Designing a nanobody against the toxin HicA

The surface that this binder covers on HicA, a toxin from Actinomycetes, takes in a stretch of helix, neighbouring strands and the loops beside them. The sequence used may be a single domain of the protein.

Target sequence: MGNEYQKSLKVLFKKLESEQGARIETRRKGWMIYPPDTSRSAVMIHKTPSDRRAWANMLSELRRSGFTV

Starting nanobody: QVQLQESGGGLVQAGGSLRLSCAASGSIFSIDRYGWYRQAPGKEREFVAAIRSNGITVYRDSVKGRFTISRDNAKNTVYLQMNSLKPEDTAVYYCAASYRRRGGFENYWGQGTQVTVSS

Backbone model:
């Protein structure tokens, strides 16, 4: 199990919630990240990264939804 | 339908304080979260603070320790106490009431109240 990945997610999620107003809901295979501005797209984050680019791709999706990451 | 009415904005000198109020009315049972956003001219609207129905609060980092969001459920009113104000806090402040819908969350918005902080 990727403990470093999960620890990094916890840090990221805290920043998204506490600094940027995200609401995060648990899904069976991960989490849904809802931006505070509802006109922007939600981002699905998976528990299991698909490859080593998964982190960078996730950050890009979050930026497209208006987050600063 | 939810209606939000902000009040308490104005002109204040740097270092001063203001308290914003947002009175909510209408179909408020479904409101998951109240929040404050702000928008300065030429800039995008930005998140300031929110309070969830369970009492959890969230703040933008630049306002932590200076701003406090609170709510009075009996009066259906949300407050933003703004202390140690800076010129950078100058903006129109909007109250938002957020509710859960299929596919995510949506907001009702107030019309805004101007806060101007002079140096």
């Amino acid at each position: 199990m990727g403990n470093e990945y999960q620890k990094s997610l916890k840090v990221l999620f805290k920043k998204l919630e506490s600094e940027q107003g995200a609401r995060i809901e648990t899904r069976r295979k991960g989490w849904m990240i809802y931006p505070p501005d509802t006109s922007r797209s939600a981002v699905m984050i998976h528990k299991t990264p698909s490859d080593r680019r998964a982190w960078a791709n996730m950050l890009s999706e979050l930026r497209r939804s208006g987050f600063t990451v | 339908q939810v209606q939000l009415q902000e009040s308490g904005g104005g002109l204040v000198q740097a270092g001063g304080s203001l308290r914003l109020s947002c009175a909510a009315s209408g179909s408020i049972f479904s409101i998951d979260r109240y929040g404050w956003y702000r928008q300065a001219p030429g800039k995008e609207r930005e998140f300031v603070a929110a309070i969830r129905s369970n009492g959890i609060t969230v703040y933008r980092d630049s306002v932590k320790g200076r701003f406090t969001i609170s709510r009075d459920n009996a009066k259906n009113t949300v407050y933003l106490q703004m202390n140690s104000l800076k010129p950078e806090d100058t903006a129109v402040y909007y109250c938002a009431a957020s509710y859960r819908r299929r596919g995510g969350f949506e907001n009702y918005w107030g019309q805004g109240t101007q806060v101007t902080v002079s140096s």

No experiment lies behind what follows: the structures and the effects on binding are all computed. Residues are numbered sequentially along each chain, not by an antibody scheme. Each step makes a substitution in the best binder so far, called the template. The starting design has no reliably predicted position on the target.

1. Is N107->L, in the binder's CDR3 loop, something I'd regret ordering? Probably; predicted binding gets worse. Leucine replaces a polar amide with a hydrocarbon of similar size. Neither version settles convincingly on the target, so there are no contacts to explain the loss, and we keep N107.

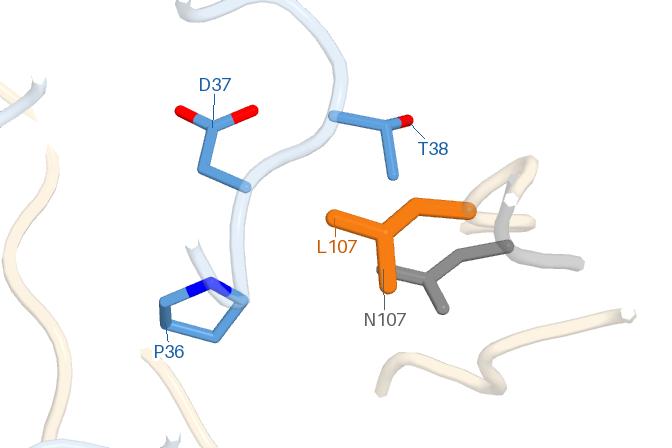
Binder substitution N107->L, with the old side chain in gray, the new one in orange, and target P36, D37 and T38 in blue. The close-ups each come from a single predicted structure, whose polar contacts are dashed; the description keeps to bonds found in a majority of the models.

2. How should we rate G104->A, also in CDR3: better binder, worse binder, or equivalent? A worse binder, by prediction. Adding a methyl group takes up room and restricts the backbone, and either effect might trouble a loop. With no dependable structure before or after, that remains a guess.

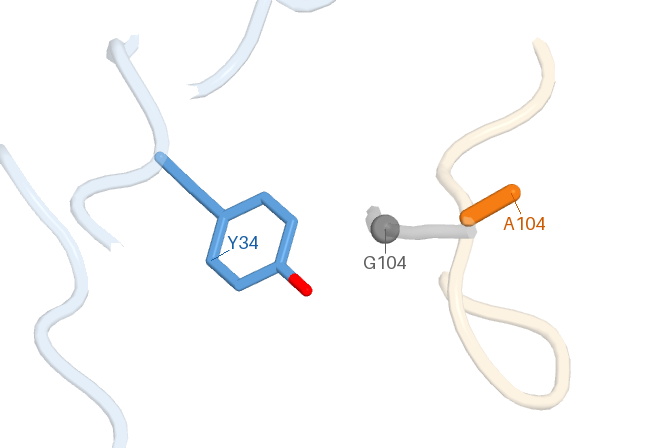
Binder substitution G104->A, shown with target Y34.

3. Is it true that R100->H in CDR3 would leave binding unaffected? No, binding is expected to drop. A long, positively charged side chain becomes a shorter, mostly neutral ring. Reach or charge may matter here, but neither design is placed well enough to identify a partner.

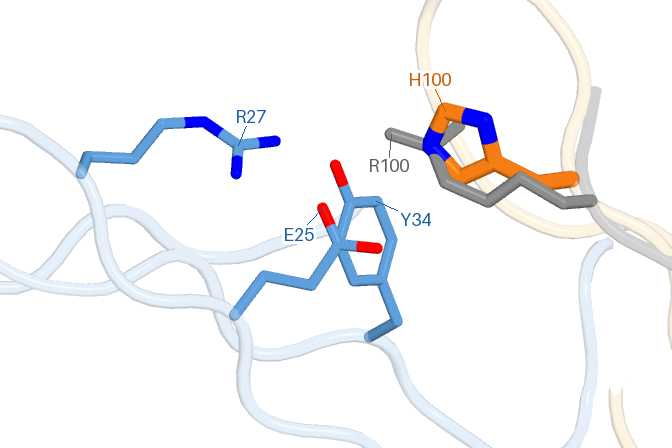
Binder substitution R100->H, with target E25, R27 and Y34.

4. Suppose someone swaps in Y59->L, in CDR2. Would that be an upgrade? No, the prediction is more of a wash. Giving up the aromatic ring and its hydroxyl makes little difference, and the binder's placement is as uncertain as before. The starting design remains the template.

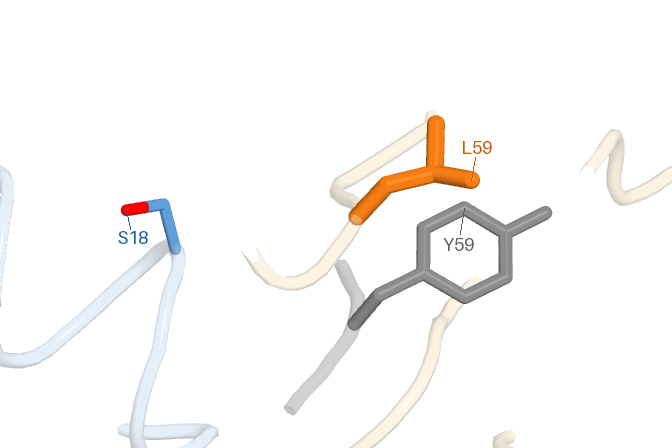
Binder substitution Y59->L, shown with target S18.

5. Would I regret ordering N107->S in CDR3? No, it improves predicted binding, and a credible complex appears where there was none. Binder S107 hydrogen-bonds to the backbone of target P36, while its own backbone hydrogen-bonds to target T38. A small polar side chain plausibly fits against this target loop where the larger asparagine and leucine do not. S107 joins the template.

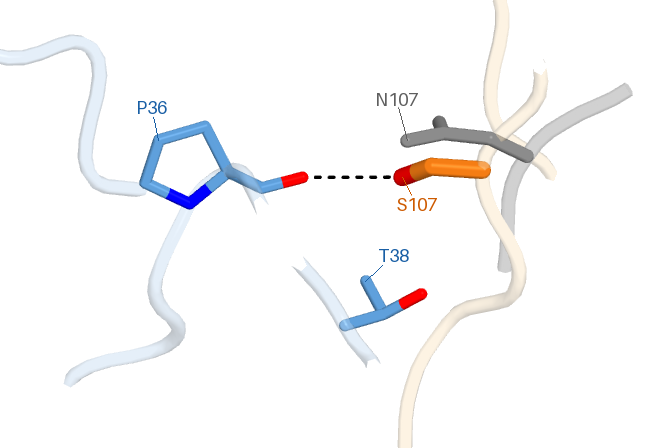
Binder substitution N107->S, with target P36 and T38.

6. Does F105->Y in CDR3 make a better binder, a worse one, or an equivalent? The prediction says worse. In the template, binder F105 rests against target R23, E25 and Y34, on the face of the strands. With tyrosine, the complex is no longer reliably placed. The only addition is a hydroxyl, which may lack room or a polar partner there.

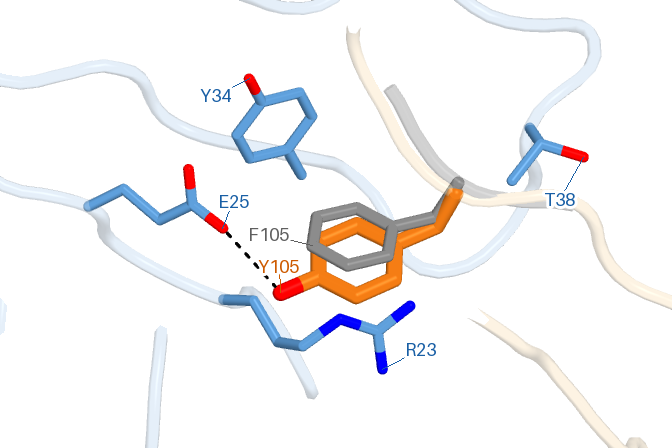
Binder substitution F105->Y, with target R23, E25, Y34 and T38.

7. Is it true that F105->G would make no difference to binding? No, predicted binding falls sharply. Glycine removes the whole side chain that lies across target R23, E25 and Y34, and no trustworthy arrangement survives. The ring probably anchors the binder by covering the target's tyrosine and the hydrocarbon stems of its charged neighbours.

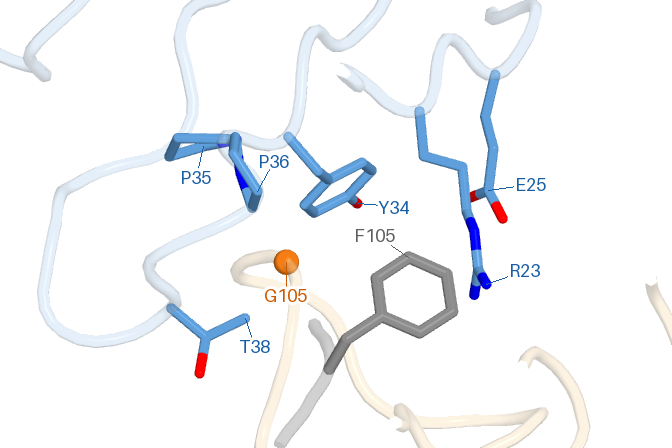
Binder variant F105->G laid onto the template's pose, with target residues including R23, E25 and Y34.

8. Suppose we put D32->S into CDR1. Is that an upgrade? No, it is a large predicted downgrade. Binder D32 forms a salt bridge with target R23, whereas the serine variant has no clear position on the target. Serine is shorter and uncharged, which suggests that pairing a negative charge with this arginine helps hold the complex together.

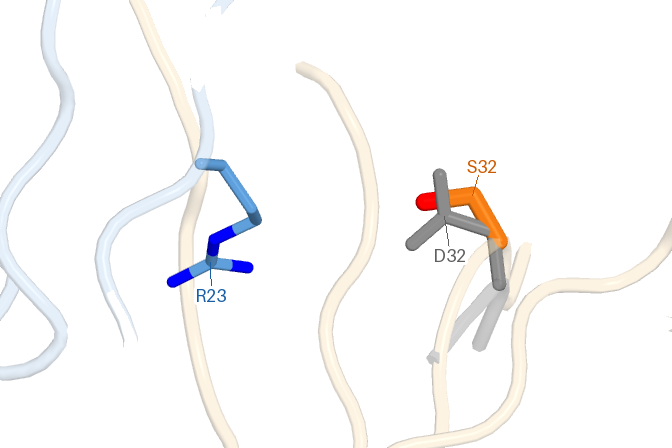
Binder substitution D32->S, shown with target R23.

9. Is G104->W an order I'd come to regret? Probably; computed binding gets far worse. Binder G104 only grazes target Y34, and with tryptophan the binder loses its defined placement. The bulky ring may crowd the site, or disturb the loop that presents binder F105 next door.

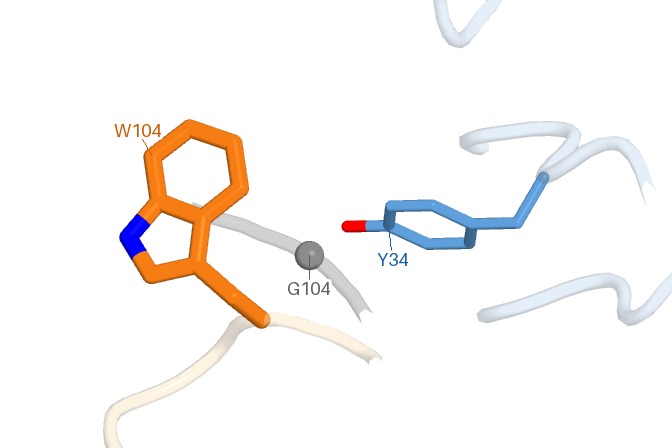
Binder substitution G104->W, shown with target Y34.

10. Where does F105->Q leave us: better, worse, or level? Far worse, by prediction. The ring's packing against target R23, E25 and Y34 gives way to an uncertain complex. Glutamine could in principle hydrogen-bond with such residues, but a flexible amide seems a poor replacement for a flat, nonpolar surface.

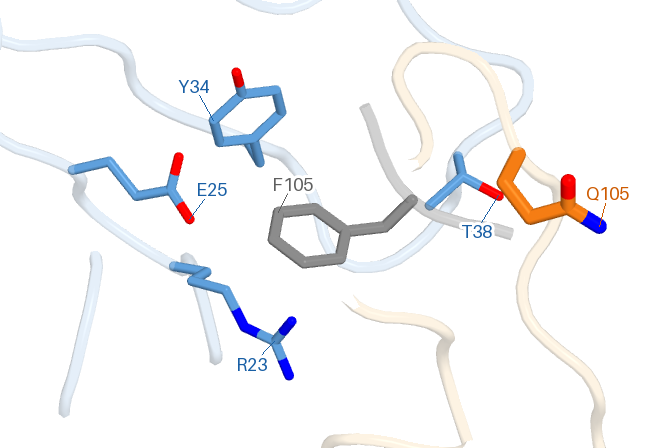
Binder variant F105->Q laid onto the template's pose, with target R23, E25, Y34 and T38.

11. Is it true that R52->Q, in CDR2, would leave binding as it is? No, binding is predicted to rise. Binder R52 holds a positive charge close to the positive target R23, while Q52 merely brushes that residue. Since no new bond appears, relief of repulsion is the likely benefit. The template now carries Q52 along with S107.

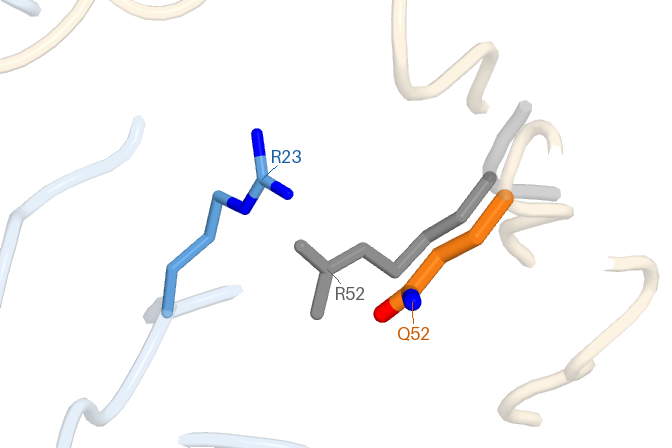
Binder substitution R52->Q, shown with target R23.

12. Suppose someone tries G104->I. Would binding benefit? No, it is modelled as a downgrade. The glycine's light touch on target Y34 goes, and isoleucine finds no lasting contact. Elsewhere, binder F105 gains packing against target T38 and binder R33 is relieved of its closeness to the like-charged target R23, but binder S98 loses its hydrogen bond to that arginine. Alanine, tryptophan and isoleucine all do worse than glycine, so the loop may need its flexibility or small size.

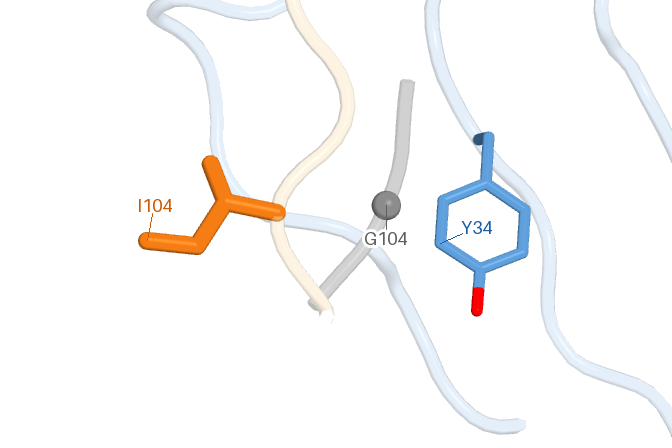
Binder substitution G104->I, shown with target Y34.

13. Would I be sorry to have ordered S107->M? Probably; predicted binding gets much worse. The serine's hydrogen bond to the backbone of target P36 is given up, and the binder can no longer be placed with confidence. Methionine is long and has no hydroxyl. Taken with asparagine and leucine, it suggests that this position has room only for something small.

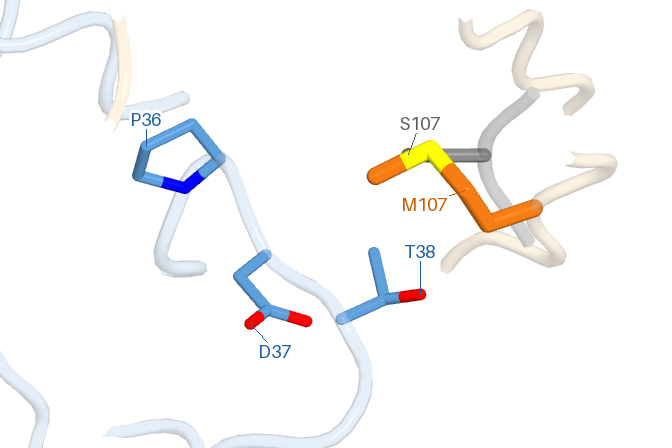
Binder substitution S107->M, with target P36, D37 and T38.

14. How does D32->Q rate: better, worse, or equivalent? Worse, as computed. The salt bridge with target R23 becomes a hydrogen bond, and the binder shifts. Binder R33 now leans on target P36, while binder Y37 hydrogen-bonds to that proline's backbone and packs against target D37. At the helix, binder F47 loses its packing against target S18, and both it and binder R60 lose hydrogen bonds to the backbone of target E19. The missing charge and the movement may each contribute.

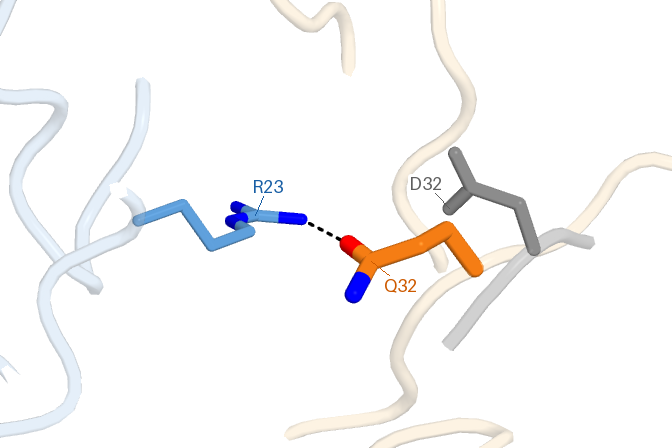
Binder substitution D32->Q, shown with target R23.

15. Is it true that Y99->L in CDR3 would leave binding unaffected? Yes, predicted binding is essentially unchanged. Neither tyrosine nor leucine keeps up a contact with the target, which probably explains the indifference. A residue can belong to a binding loop without belonging to the interface. The template keeps Y99.

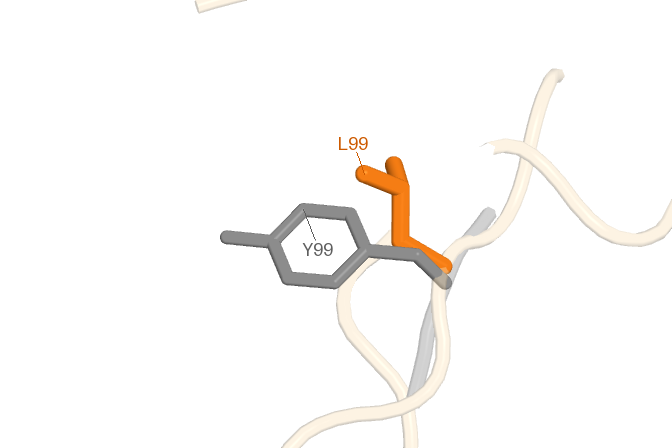
Binder substitution Y99->L, with no target residue near enough to be drawn.

16. Suppose we swap in F105->L. Would that be an upgrade? No, a steep downgrade is predicted. Phenylalanine spreads over target R23, E25 and Y34, but the leucine variant finds no convincing seat. Leucine is hydrophobic too, so that property alone appears insufficient, and the ring's breadth and flatness probably count.

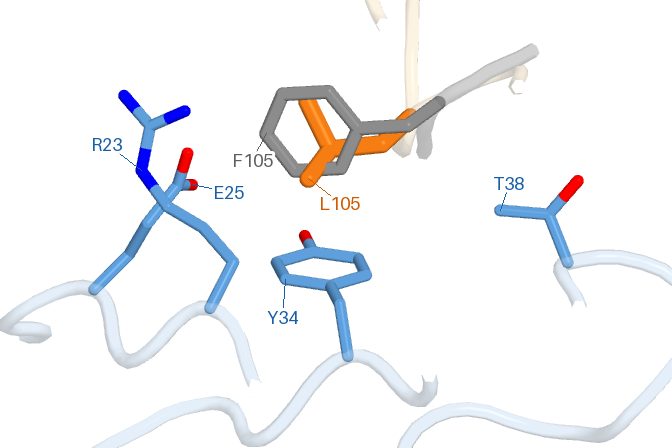
Binder substitution F105->L, with target R23, E25, Y34 and T38.

17. Is I56->Y, in CDR2, something I'd regret ordering? No, it improves modelled binding. Binder I56 has no persistent contact, whereas Y56 lies against target E17 in the helix and hydrogen-bonds to it. Binder V58 also gains packing against that glutamate. There are costs: binder R100 comes near the like charge of target R23, and the hydrogen bonds from binder S98 to target R23 and from binder S107 to target P36 disappear. The new hold on the helix apparently outweighs them, and Y56 enters the template.

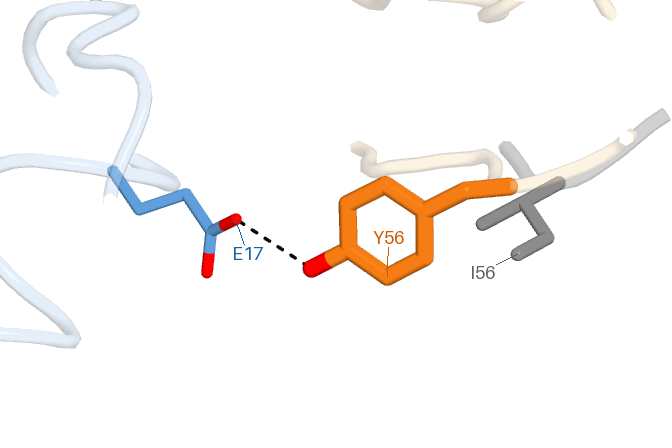
Binder substitution I56->Y, shown with target E17.

18. On a template that now has Q52 and Y56, is D32->S better, worse, or equivalent? Worse, by prediction. The salt bridge with target R23 is reduced to a hydrogen bond. Binder F47 gains packing against target E19 and binder R100 is no longer close to target R23, but binder W109 loses its contact with target P36. The penalty is milder than in step 8, perhaps because the intervening substitutions steady the complex. Aspartate still does better, likely through its charge, and stays.

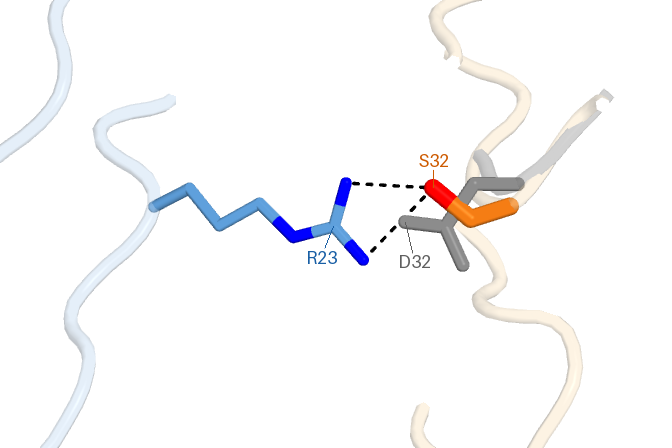
Binder substitution D32->S, shown with target R23.

The best design is the one from step 17, carrying R52->Q + I56->Y + N107->S. It is predicted to bind far better than the start, although confidence in its modelled interface is only moderate.

Final sequence: QVQLQESGGGLVQAGGSLRLSCAASGSIFSIDRYGWYRQAPGKEREFVAAIQSNGYTVYRDSVKGRFTISRDNAKNTVYLQMNSLKPEDTAVYYCAASYRRRGGFESYWGQGTQVTVSS

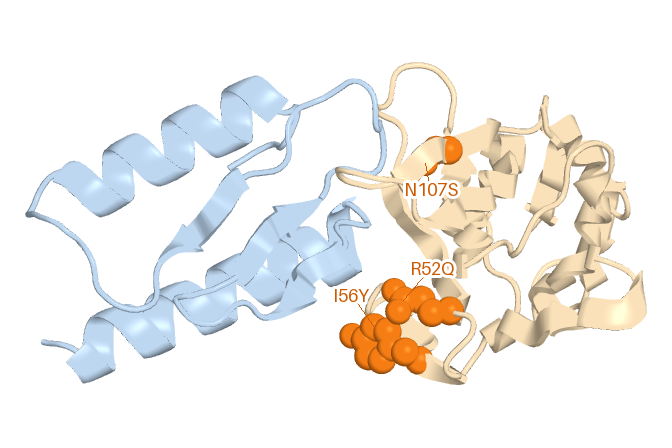
The whole final complex, with the target in pale blue, the binder in pale orange, and the side chains changed by R52->Q + I56->Y + N107->S as orange spheres.

What, then, does this target want from a binder? On the strands, the predictions favor phenylalanine at binder position 105, lying across target R23, E25 and Y34, with glycine beside it at 104. They favor aspartate at binder position 32 to pair with target R23, and a neutral glutamine over arginine at nearby binder position 52. Binder R33 and R100 also sit near that target arginine, but have contacts that may compensate: R33 packs against it and hydrogen-bonds to the backbone of target G21, and R100 forms a salt bridge with target E25.

At the helix, the predictions favor tyrosine at binder position 56, reaching target E17 alongside binder V58. By the target's P36 loop they favor a small serine at binder position 107, although its hydrogen bond is absent from the final model. The framework makes contacts too, none tested by substitution: binder Y37 and W109 rest on target P36, binder F47 covers target S18, Q20 and G21, binder R60 bonds to the backbone of target E19, and binder D61 pairs with target K14.

In the binder, the predictions argue against removing the negative charge at 32, restoring the positive charge at 52, putting histidine at 100, adding bulk at 104 or 107, and replacing F105, even with relatives as close as tyrosine or leucine.